# Changing a nanobody against Stage 0 sporulation protein A

The target was Stage 0 sporulation protein A from Bacillota, possibly a single domain of it.

Target sequence: MEMTLDKRISQMLHEYEMKPSIRGYRYLREAIKLVYENEGYLNAITKELYPTIAEKYETEWSRVERAIRYAIQSAWFHNPFSPSRPTNSEFIAMAAEDLRWKSQGIA

Starting nanobody, numbered sequentially along the chain: EVQLVESGGGLVQPGGSLRLSCAASGFTFRDYYMHWVRQAPGKGLEWIGRISPGGFTSYAPSLKSLVTISRDNSKNTLYLQMNSLRAEDTATYYCVRSKLMKLRDKDLHWGQGTTVTVSS

A model of the two together, with the target as the first chain:
């Protein structure tokens, strides 16, 4: 059974316990989608990824970066012996890779 | 039943190297994040690093230059390579499975641990 990429991203963020009301949720979803579709964004996070999202949502790239960082931080808040929180780029890269990897695997 | 069995621990001299293995069974190994965590005697748990299903690694900043995590999905095996071992690396080393890249209590499965002693 095939799910859309948007639904797969939302399901993943739900498993990280990110609520849709978290600041940066929609920016993070978009970041993951863009990197899934074009890994080249990982080499140009500040110069291309954040500005592309900022243009879509009529905001500033620095607000996109901060909101995404906040969203990731909120998902790591309750980890008692926490590994280091990932950077924005680490989380986005690993999330996109995970989605791509699981699409290759037969469910 | 999910099983994670660490091996390769033992006594090593300072400056030496050691490779730990974690044999996994009872689940689809290739779909899971795998972590190494250690606990020195009398200390709390210390996360060493993780490896994604596809092989992307991330490490604790203080250990990044000292360790390498790898996996062989065809053998359902996780590895931890440690080099230039020091007395402070003496600990019990645990293999941990998680569904997500973070450690979340309800999804975790832990191995029994393997003990590494670096002679002082």
């Amino acid at each position: 059974m095939e799910m859309t990429l948007d639904k797969r991203i939302s399901q993943m963020l739900h498993e990280y316990e990110m609520k849709p009301s978290i600041r940066g949720y929609r920016y993070l979803r978009e970041a993951i989608k863009l990197v899934y579709e074009n890994e080249g964004y990982l080499n140009a996070i500040t110069k291309e990824l954040y500005p592309t999202i900022a243009e879509k949502y009529e905001t500033e790239w620095s607000r996109v970066e901060r909101a995404i960082r906040y969203a990731i931080q909120s998902a790591w808040f309750h980890n008692p012996f926490s590994p280091s929180r990932p950077t924005n780029s680490e989380f986005i890269a690993m999330a996109a890779e995970d989605l791509r990897w699981k699409s290759q695997g037969i469910a | 039943e999910v099983q994670l069995v660490e091996s390769g621990g033992g006594l090593v001299q300072p400056g030496g190297s050691l490779r730990l293995s974690c044999a996994a069974s009872g689940f689809t190994f290739r779909d899971y994040y795998m972590h190494w965590v250690r606990q020195a005697p009398g200390k709390g748990l210390e996360w060493i690093g993780r490896i994604s299903p596809g092989g992307f690694t991330s490490y604790a900043p203080s250990l990044k230059s000292l360790v390498t995590i790898s996996r062989d999905n065809s053998k359902n095996t996780l590895y931890l390579q440690m080099n230039s071992l020091r007395a402070e690396d003496t600990a019990t080393y645990y293999c941990v499975r998680s569904k997500l890249m973070k450690l979340r209590d309800k999804d975790l499965h832990w191995g029994q641990g393997t003990t590494v002693t670096v002679s002082s």

Every structure and effect on binding reported here came from computation, not experiment.

## Design 1: M to V at position 101

The variant with M to V at binder position 101 was predicted to lose much of its affinity. In CDR3, methionine had nestled among target Y16, W76, F91 and M94, with a backbone hydrogen bond to Y16. With valine, the binder could not be placed reliably, perhaps because a short, branched side chain could not fill this hydrophobic pocket.

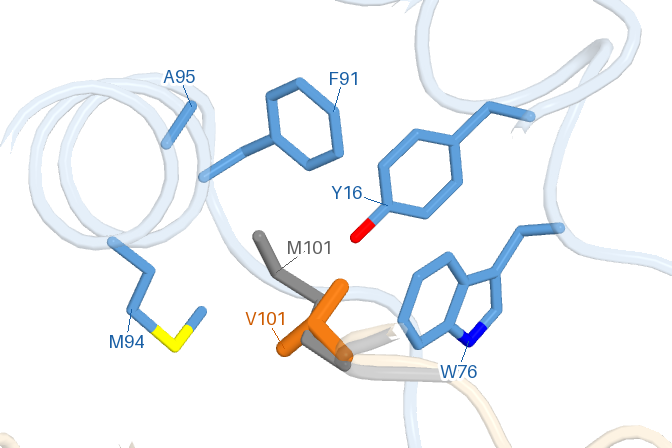
M to V at position 101, with the old side chain gray, the new one orange, and target Y16, W76, F91 and M94 blue. In every panel, a dashed line is a polar contact in that particular model; the text goes by what most predictions agree on, which may be fewer bonds.

## Design 2: G to L at position 55

The computed verdict on G to L at binder position 55 was weaker binding. This CDR2 glycine had only grazed target E97, and leucine found no lasting contact. The contacts did not explain the loss, and glycine stayed.

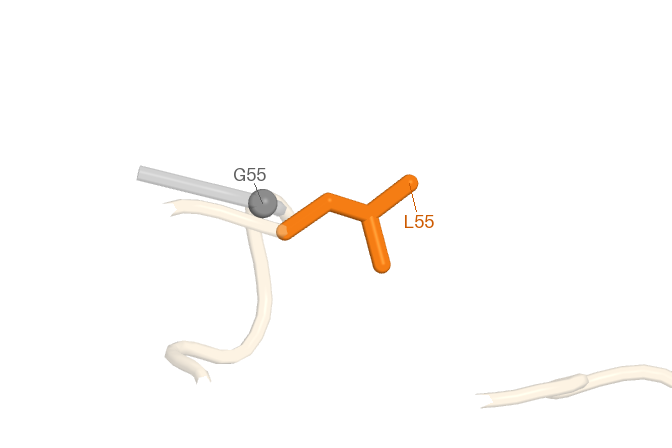
G to L at position 55, with no target residue near enough to be drawn.

## Design 3: G to S at position 54

With G to S at position 54, the nanobody was expected to bind more tightly than the starting design. Glycine in CDR2 had scarcely reached target E97 and W101, whereas serine rested against both and hydrogen-bonded to E97. These gains apparently outweighed a lost contact between binder R50 and target M94. The change was carried forward.

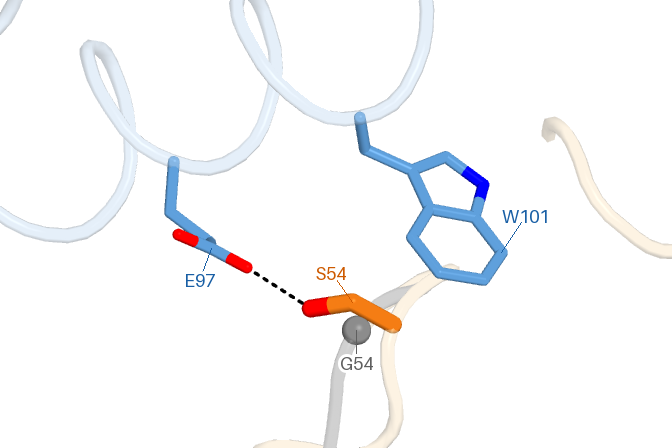
G to S at position 54, beside target E97 and W101.

## Design 4: M to K at position 101

Swapped into the best design so far, M to K at position 101 severely impaired predicted binding. Methionine's contacts with target Y16, W76, F91 and M94 gave way to a complex with no dependable arrangement. Lysine is also long and flexible, but its charge was probably costly to bury among nonpolar residues.

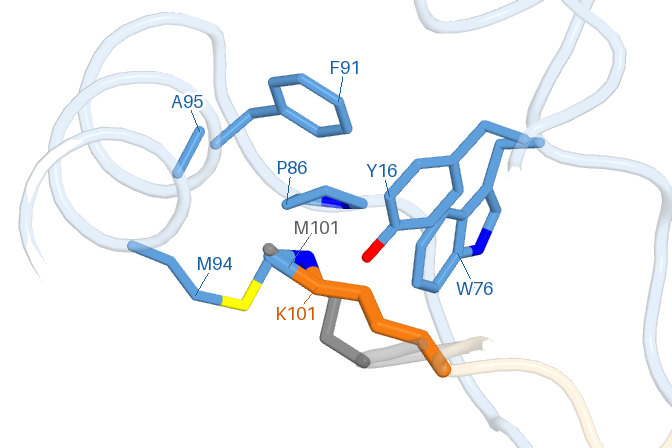
M to K at position 101, among target Y16, W76, F91 and M94.

## Design 5: R to V at position 30

As a variant of the best design so far, R to V at position 30 was modelled as a weaker binder. The CDR1 backbone kept its hydrogen bond to target W101, but the contact that arginine made with target I106 disappeared. Valine may have lacked the reach.

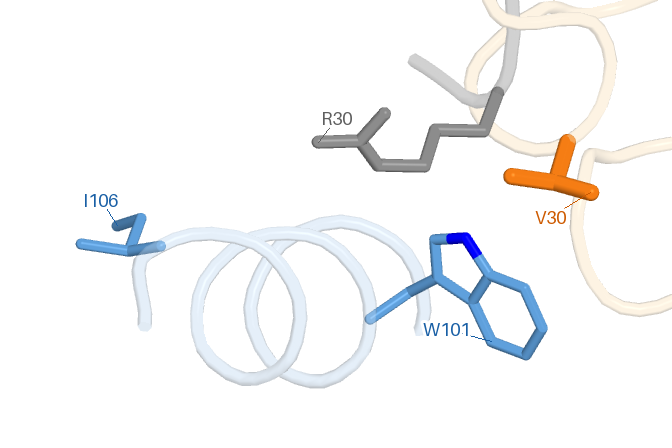
R to V at position 30, near target W101 and I106.

## Design 6: K to D at position 99

The variant with K to D at binder position 99 was predicted to lose affinity. The CDR3 lysine had formed a salt bridge with target E15, while aspartate put a negative charge beside it, probably causing repulsion. Binder R104 also lost its salt bridge to target E17, although binder F56 gained contact with target E97.

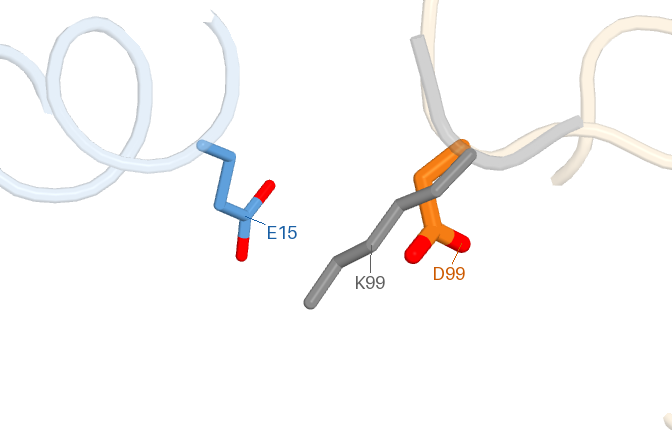
K to D at position 99, next to target E15.

## Design 7: S to R at position 54

For S to R at binder position 54, the prediction was that binding worsened. Arginine still lay against target E97 and W101, and it replaced serine's hydrogen bond to E97 with a salt bridge. Those contacts alone did not explain the decline, though a large side chain may have been harder to accommodate. Serine stayed.

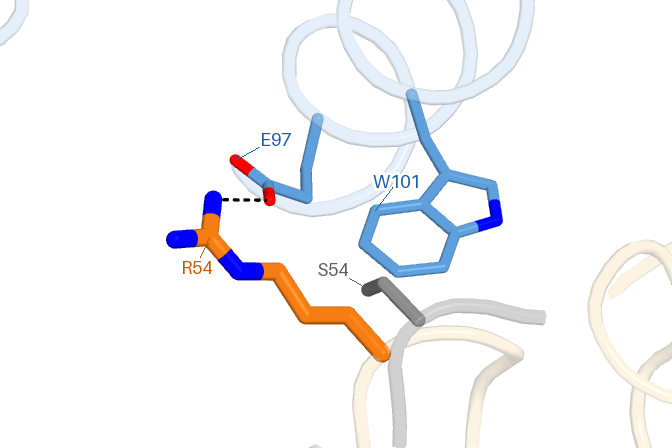
S to R at position 54, with target E97 and W101.

## Design 8: M to F at position 101

With M to F at position 101, the nanobody was expected to bind less tightly than the best design so far. Phenylalanine kept methionine's contacts and also reached target P86, while binder K106 gained a salt bridge to target E17. The rigid ring may have fitted the pocket less comfortably than flexible methionine, despite touching more of it.

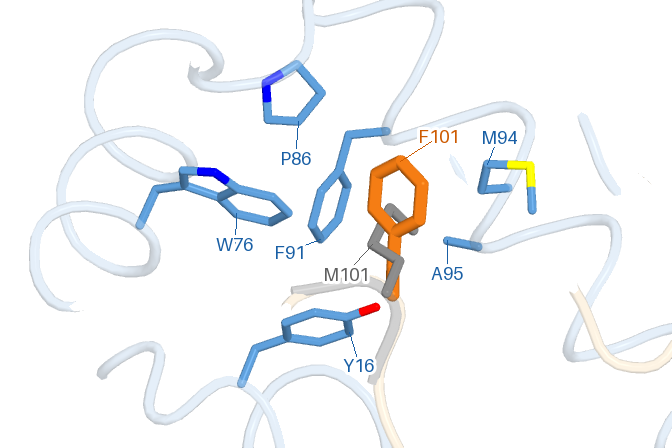
M to F at position 101, among target Y16, W76, P86, F91 and M94.

## Design 9: K to S at position 102

Introduced into the best design so far, K to S at position 102 boosted predicted binding. The CDR3 lysine had leaned on target Y16 and W76 and hydrogen-bonded to the backbone of target A75. Serine kept only the W76 contact, but its neighbours shifted.

Binder R104 traded a hydrogen bond to the target backbone at E15 for bonds at Y16 and A75. Binder K106 gained a salt bridge to target E17, and binder M101 lost its packing against target Y16. The smaller residue may have let the loop settle more favorably, and it was carried forward.

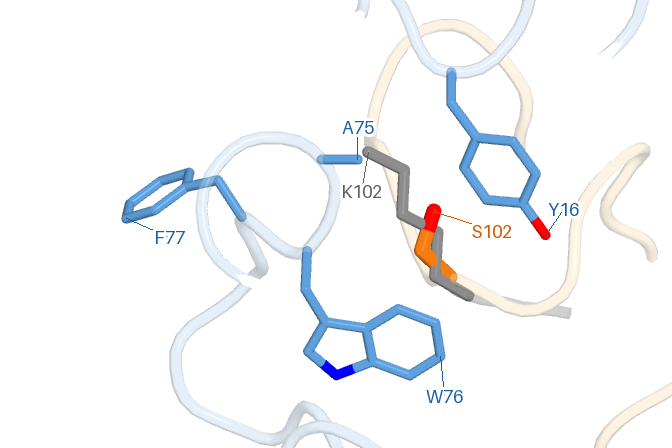
K to S at position 102, near target Y16, A75, W76 and F77.

## Design 10: L to F at position 100

L to F at position 100 turned the best design so far into a much weaker predicted binder. Both side chains at this CDR3 site touched target E15 and Y16, so the contacts gave no explanation. The ring's bulk was one possible cause.

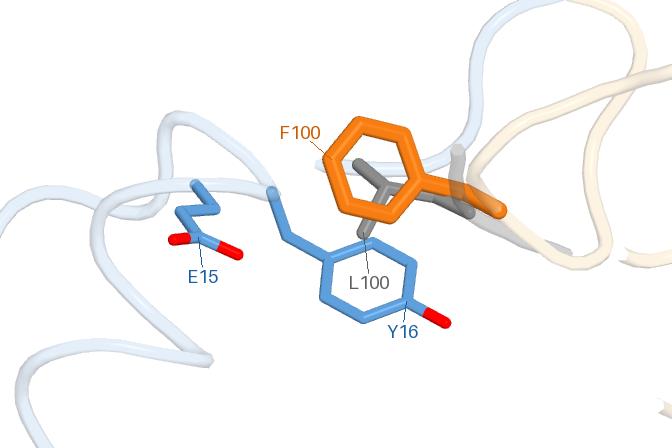
L to F at position 100, beside target E15 and Y16.

## Design 11: L to D at position 100

Affinity was predicted to fall with L to D at binder position 100. Aspartate kept leucine's contact with target Y16 but not with target E15, and binder K99 lost its salt bridge to E15. A negative charge probably sat poorly near that glutamate.

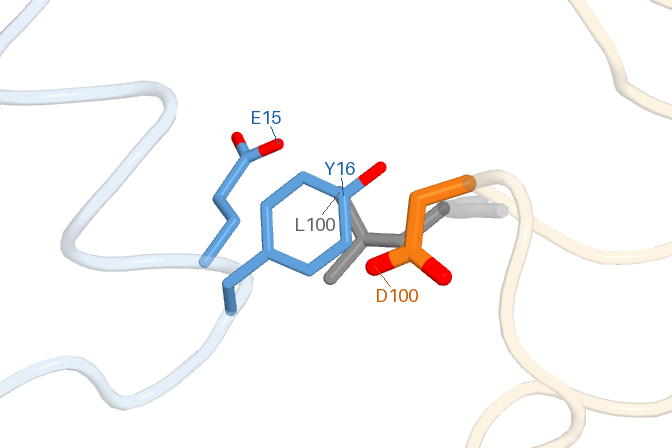
L to D at position 100, with target E15 and Y16.

## Design 12: L to N at position 100

The computed verdict on L to N at binder position 100 was improved binding. Asparagine stayed against target Y16 and exchanged leucine's packing against target E15 for a hydrogen bond to its backbone. Binder K99 again lost its salt bridge to E15. Unlike similarly sized aspartate, asparagine is neutral and can donate a hydrogen bond, which plausibly made the difference. The change was carried forward.

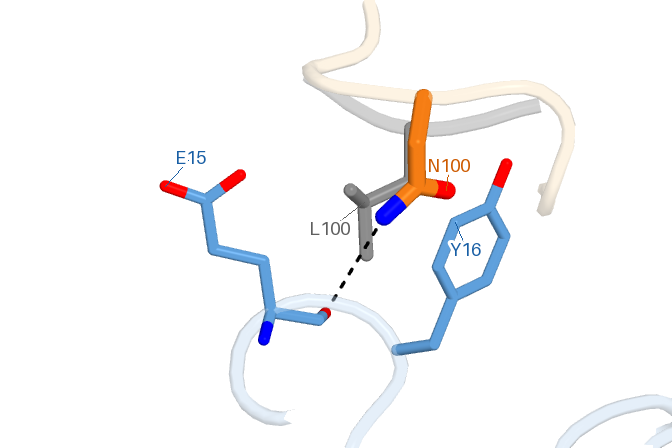
L to N at position 100, next to target E15 and Y16.

## Design 13: N to G at position 100

With N to G at position 100, the nanobody was expected to bind far less tightly than the best design so far. Glycine gave up the hydrogen bond to target E15 and only brushed target Y16. Binder V37 and S102 also lost contact with target F81 and Y16, respectively. Removing the side chain may have loosened the loop.

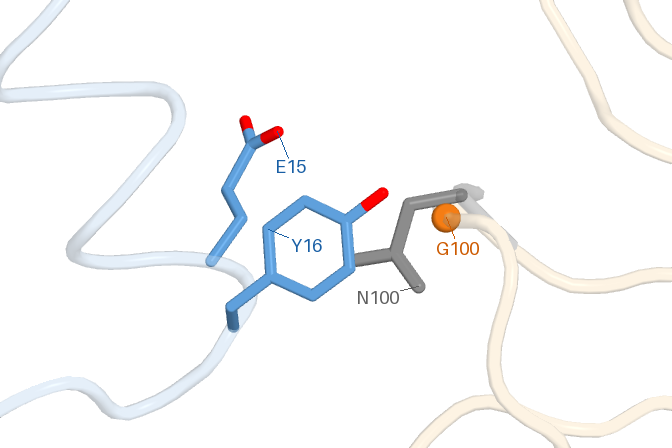
N to G at position 100, near target E15 and Y16.

## Design 14: Y to W at position 33

Placed in the best design so far, Y to W at position 33 impaired modelled binding. The CDR1 tyrosine had touched and hydrogen-bonded to target D98, whereas tryptophan lay against target M94. Binder M101 regained packing with target Y16, but losing the polar contact seemed to matter more.

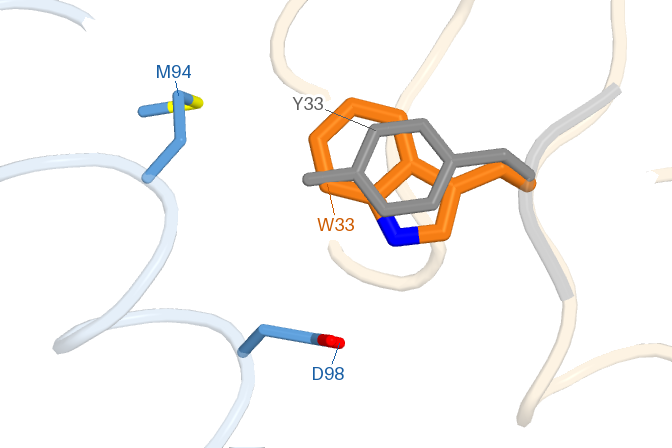
Y to W at position 33, with target M94 and D98.

## Design 15: D to Y at position 31

As a variant of the best design so far, D to Y at position 31 was predicted to bind about equally well. The CDR1 aspartate had skimmed target W101 and K102, and tyrosine settled against the latter. Binder R30 moved its packing from target W101 to I106. The exchanges appeared to balance, and aspartate stayed.

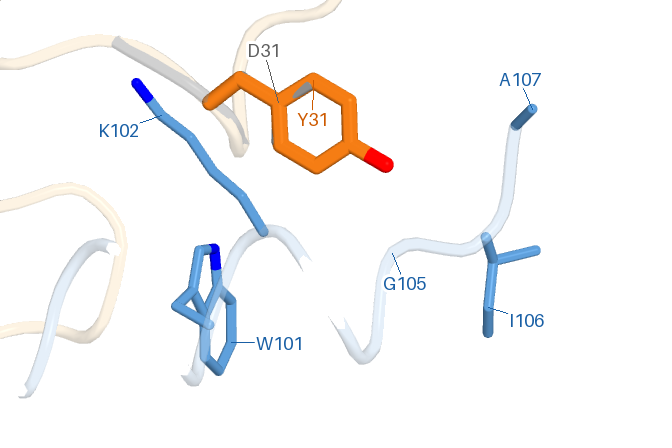
D to Y at position 31, near target W101, K102 and I106.

## Design 16: N to H at position 100

The variant with N to H at binder position 100 was computed to lose affinity. Histidine touched target E15 and Y16 and hydrogen-bonded to E15, but no longer to its backbone. Binder K99 regained its salt bridge to E15 and binder D31 met target K102, while binder R50 lost its salt bridge to target E90 and binder S102 left target Y16. The ring may have been a poor geometric substitute for the amide.

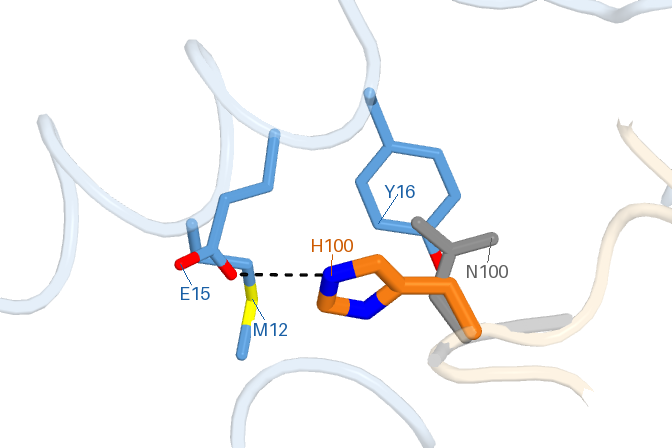
N to H at position 100, beside target M12, E15 and Y16.

## Design 17: S to Y at position 54

For S to Y at binder position 54, the modelled verdict was worse binding. Tyrosine spread across target M94, E97, D98 and W101, hydrogen-bonding to D98 and the M94 backbone, and binder R30 and Y33 gained contacts too. However, target E97 lost both serine's hydrogen bond and its contact with binder F56. As with arginine, bulk may have offset the gains.

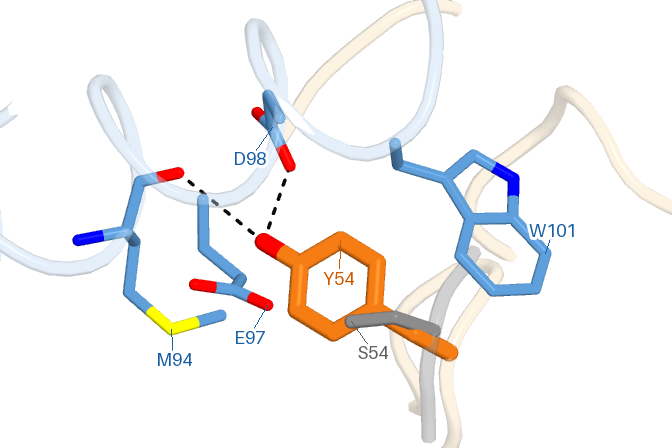
S to Y at position 54, among target M94, E97, D98 and W101.

## Design 18: L to R at position 103

With L to R at position 103, the nanobody was expected to bind much less tightly than the best design so far. The CDR3 leucine had covered target F81 and P83. Arginine kept the P83 contact and a backbone hydrogen bond to target N79, and added a bond to target S82, but left F81. Binder R50 also lost its salt bridge to target E90. A charged group probably suited this nonpolar patch poorly.

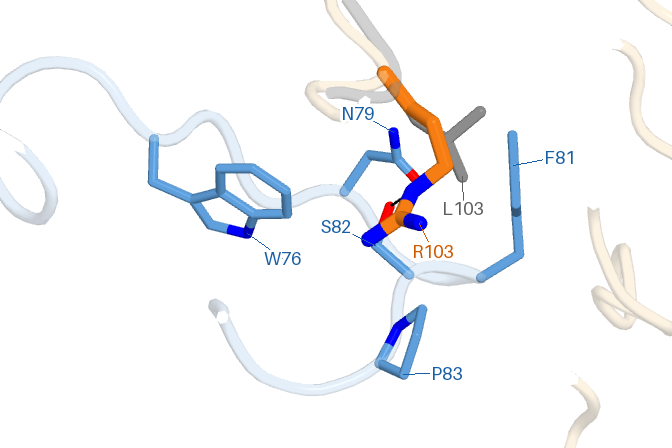
L to R at position 103, near target N79, F81, S82 and P83.

## Design 19: N to R at position 100

Swapped into the best design so far, N to R at position 100 sharply reduced predicted binding. Arginine touched target Y16 but lacked the hydrogen bond to the target backbone at E15. Binder Y33 and S54 gained contacts, while binder F56 and L103 parted from target E97 and P83, respectively. The long side chain may have disturbed the wider fit.

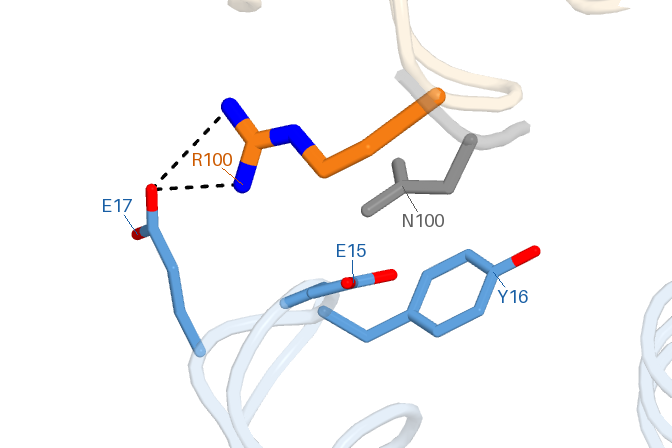
N to R at position 100, with target E15, Y16 and E17.

## The final design

Design 12 was the best overall, combining G to S at position 54, L to N at position 100 and K to S at position 102. It was predicted to bind far better than the starting nanobody, and its interface was modelled with confidence.

Final sequence: EVQLVESGGGLVQPGGSLRLSCAASGFTFRDYYMHWVRQAPGKGLEWIGRISPSGFTSYAPSLKSLVTISRDNSKNTLYLQMNSLRAEDTATYYCVRSKNMSLRDKDLHWGQGTTVTVSS

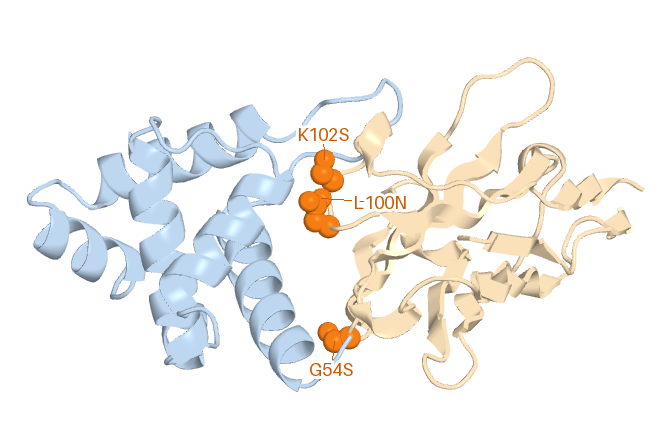
The whole final complex, with the target pale blue, the binder pale orange, and side chains that differ from the start as orange spheres.

## What this target wants from a binder

In CDR3, the predictions favored flexible, nonpolar M101 against target W76, F91 and M94, and hydrophobic L103 over target F81 and P83. Framework V37, L45, W47 and W110 of the binder shared the latter patch but were never varied.

Compact, neutral polar residues were favored elsewhere: binder N100 bonding to the target backbone at E15, binder S54 bonding to target E97, and binder S102 apparently making room for R104. The predictions also preferred keeping binder Y33 beside target D98, along with the binder's long R30 and small G55.

The changes to avoid, by these predictions, were acidic residues near target E15, valine, lysine or phenylalanine at binder position 101, arginine at 103, bulky residues at 54 or 100, and glycine at 100. Extra contacts alone did not ensure better predicted binding.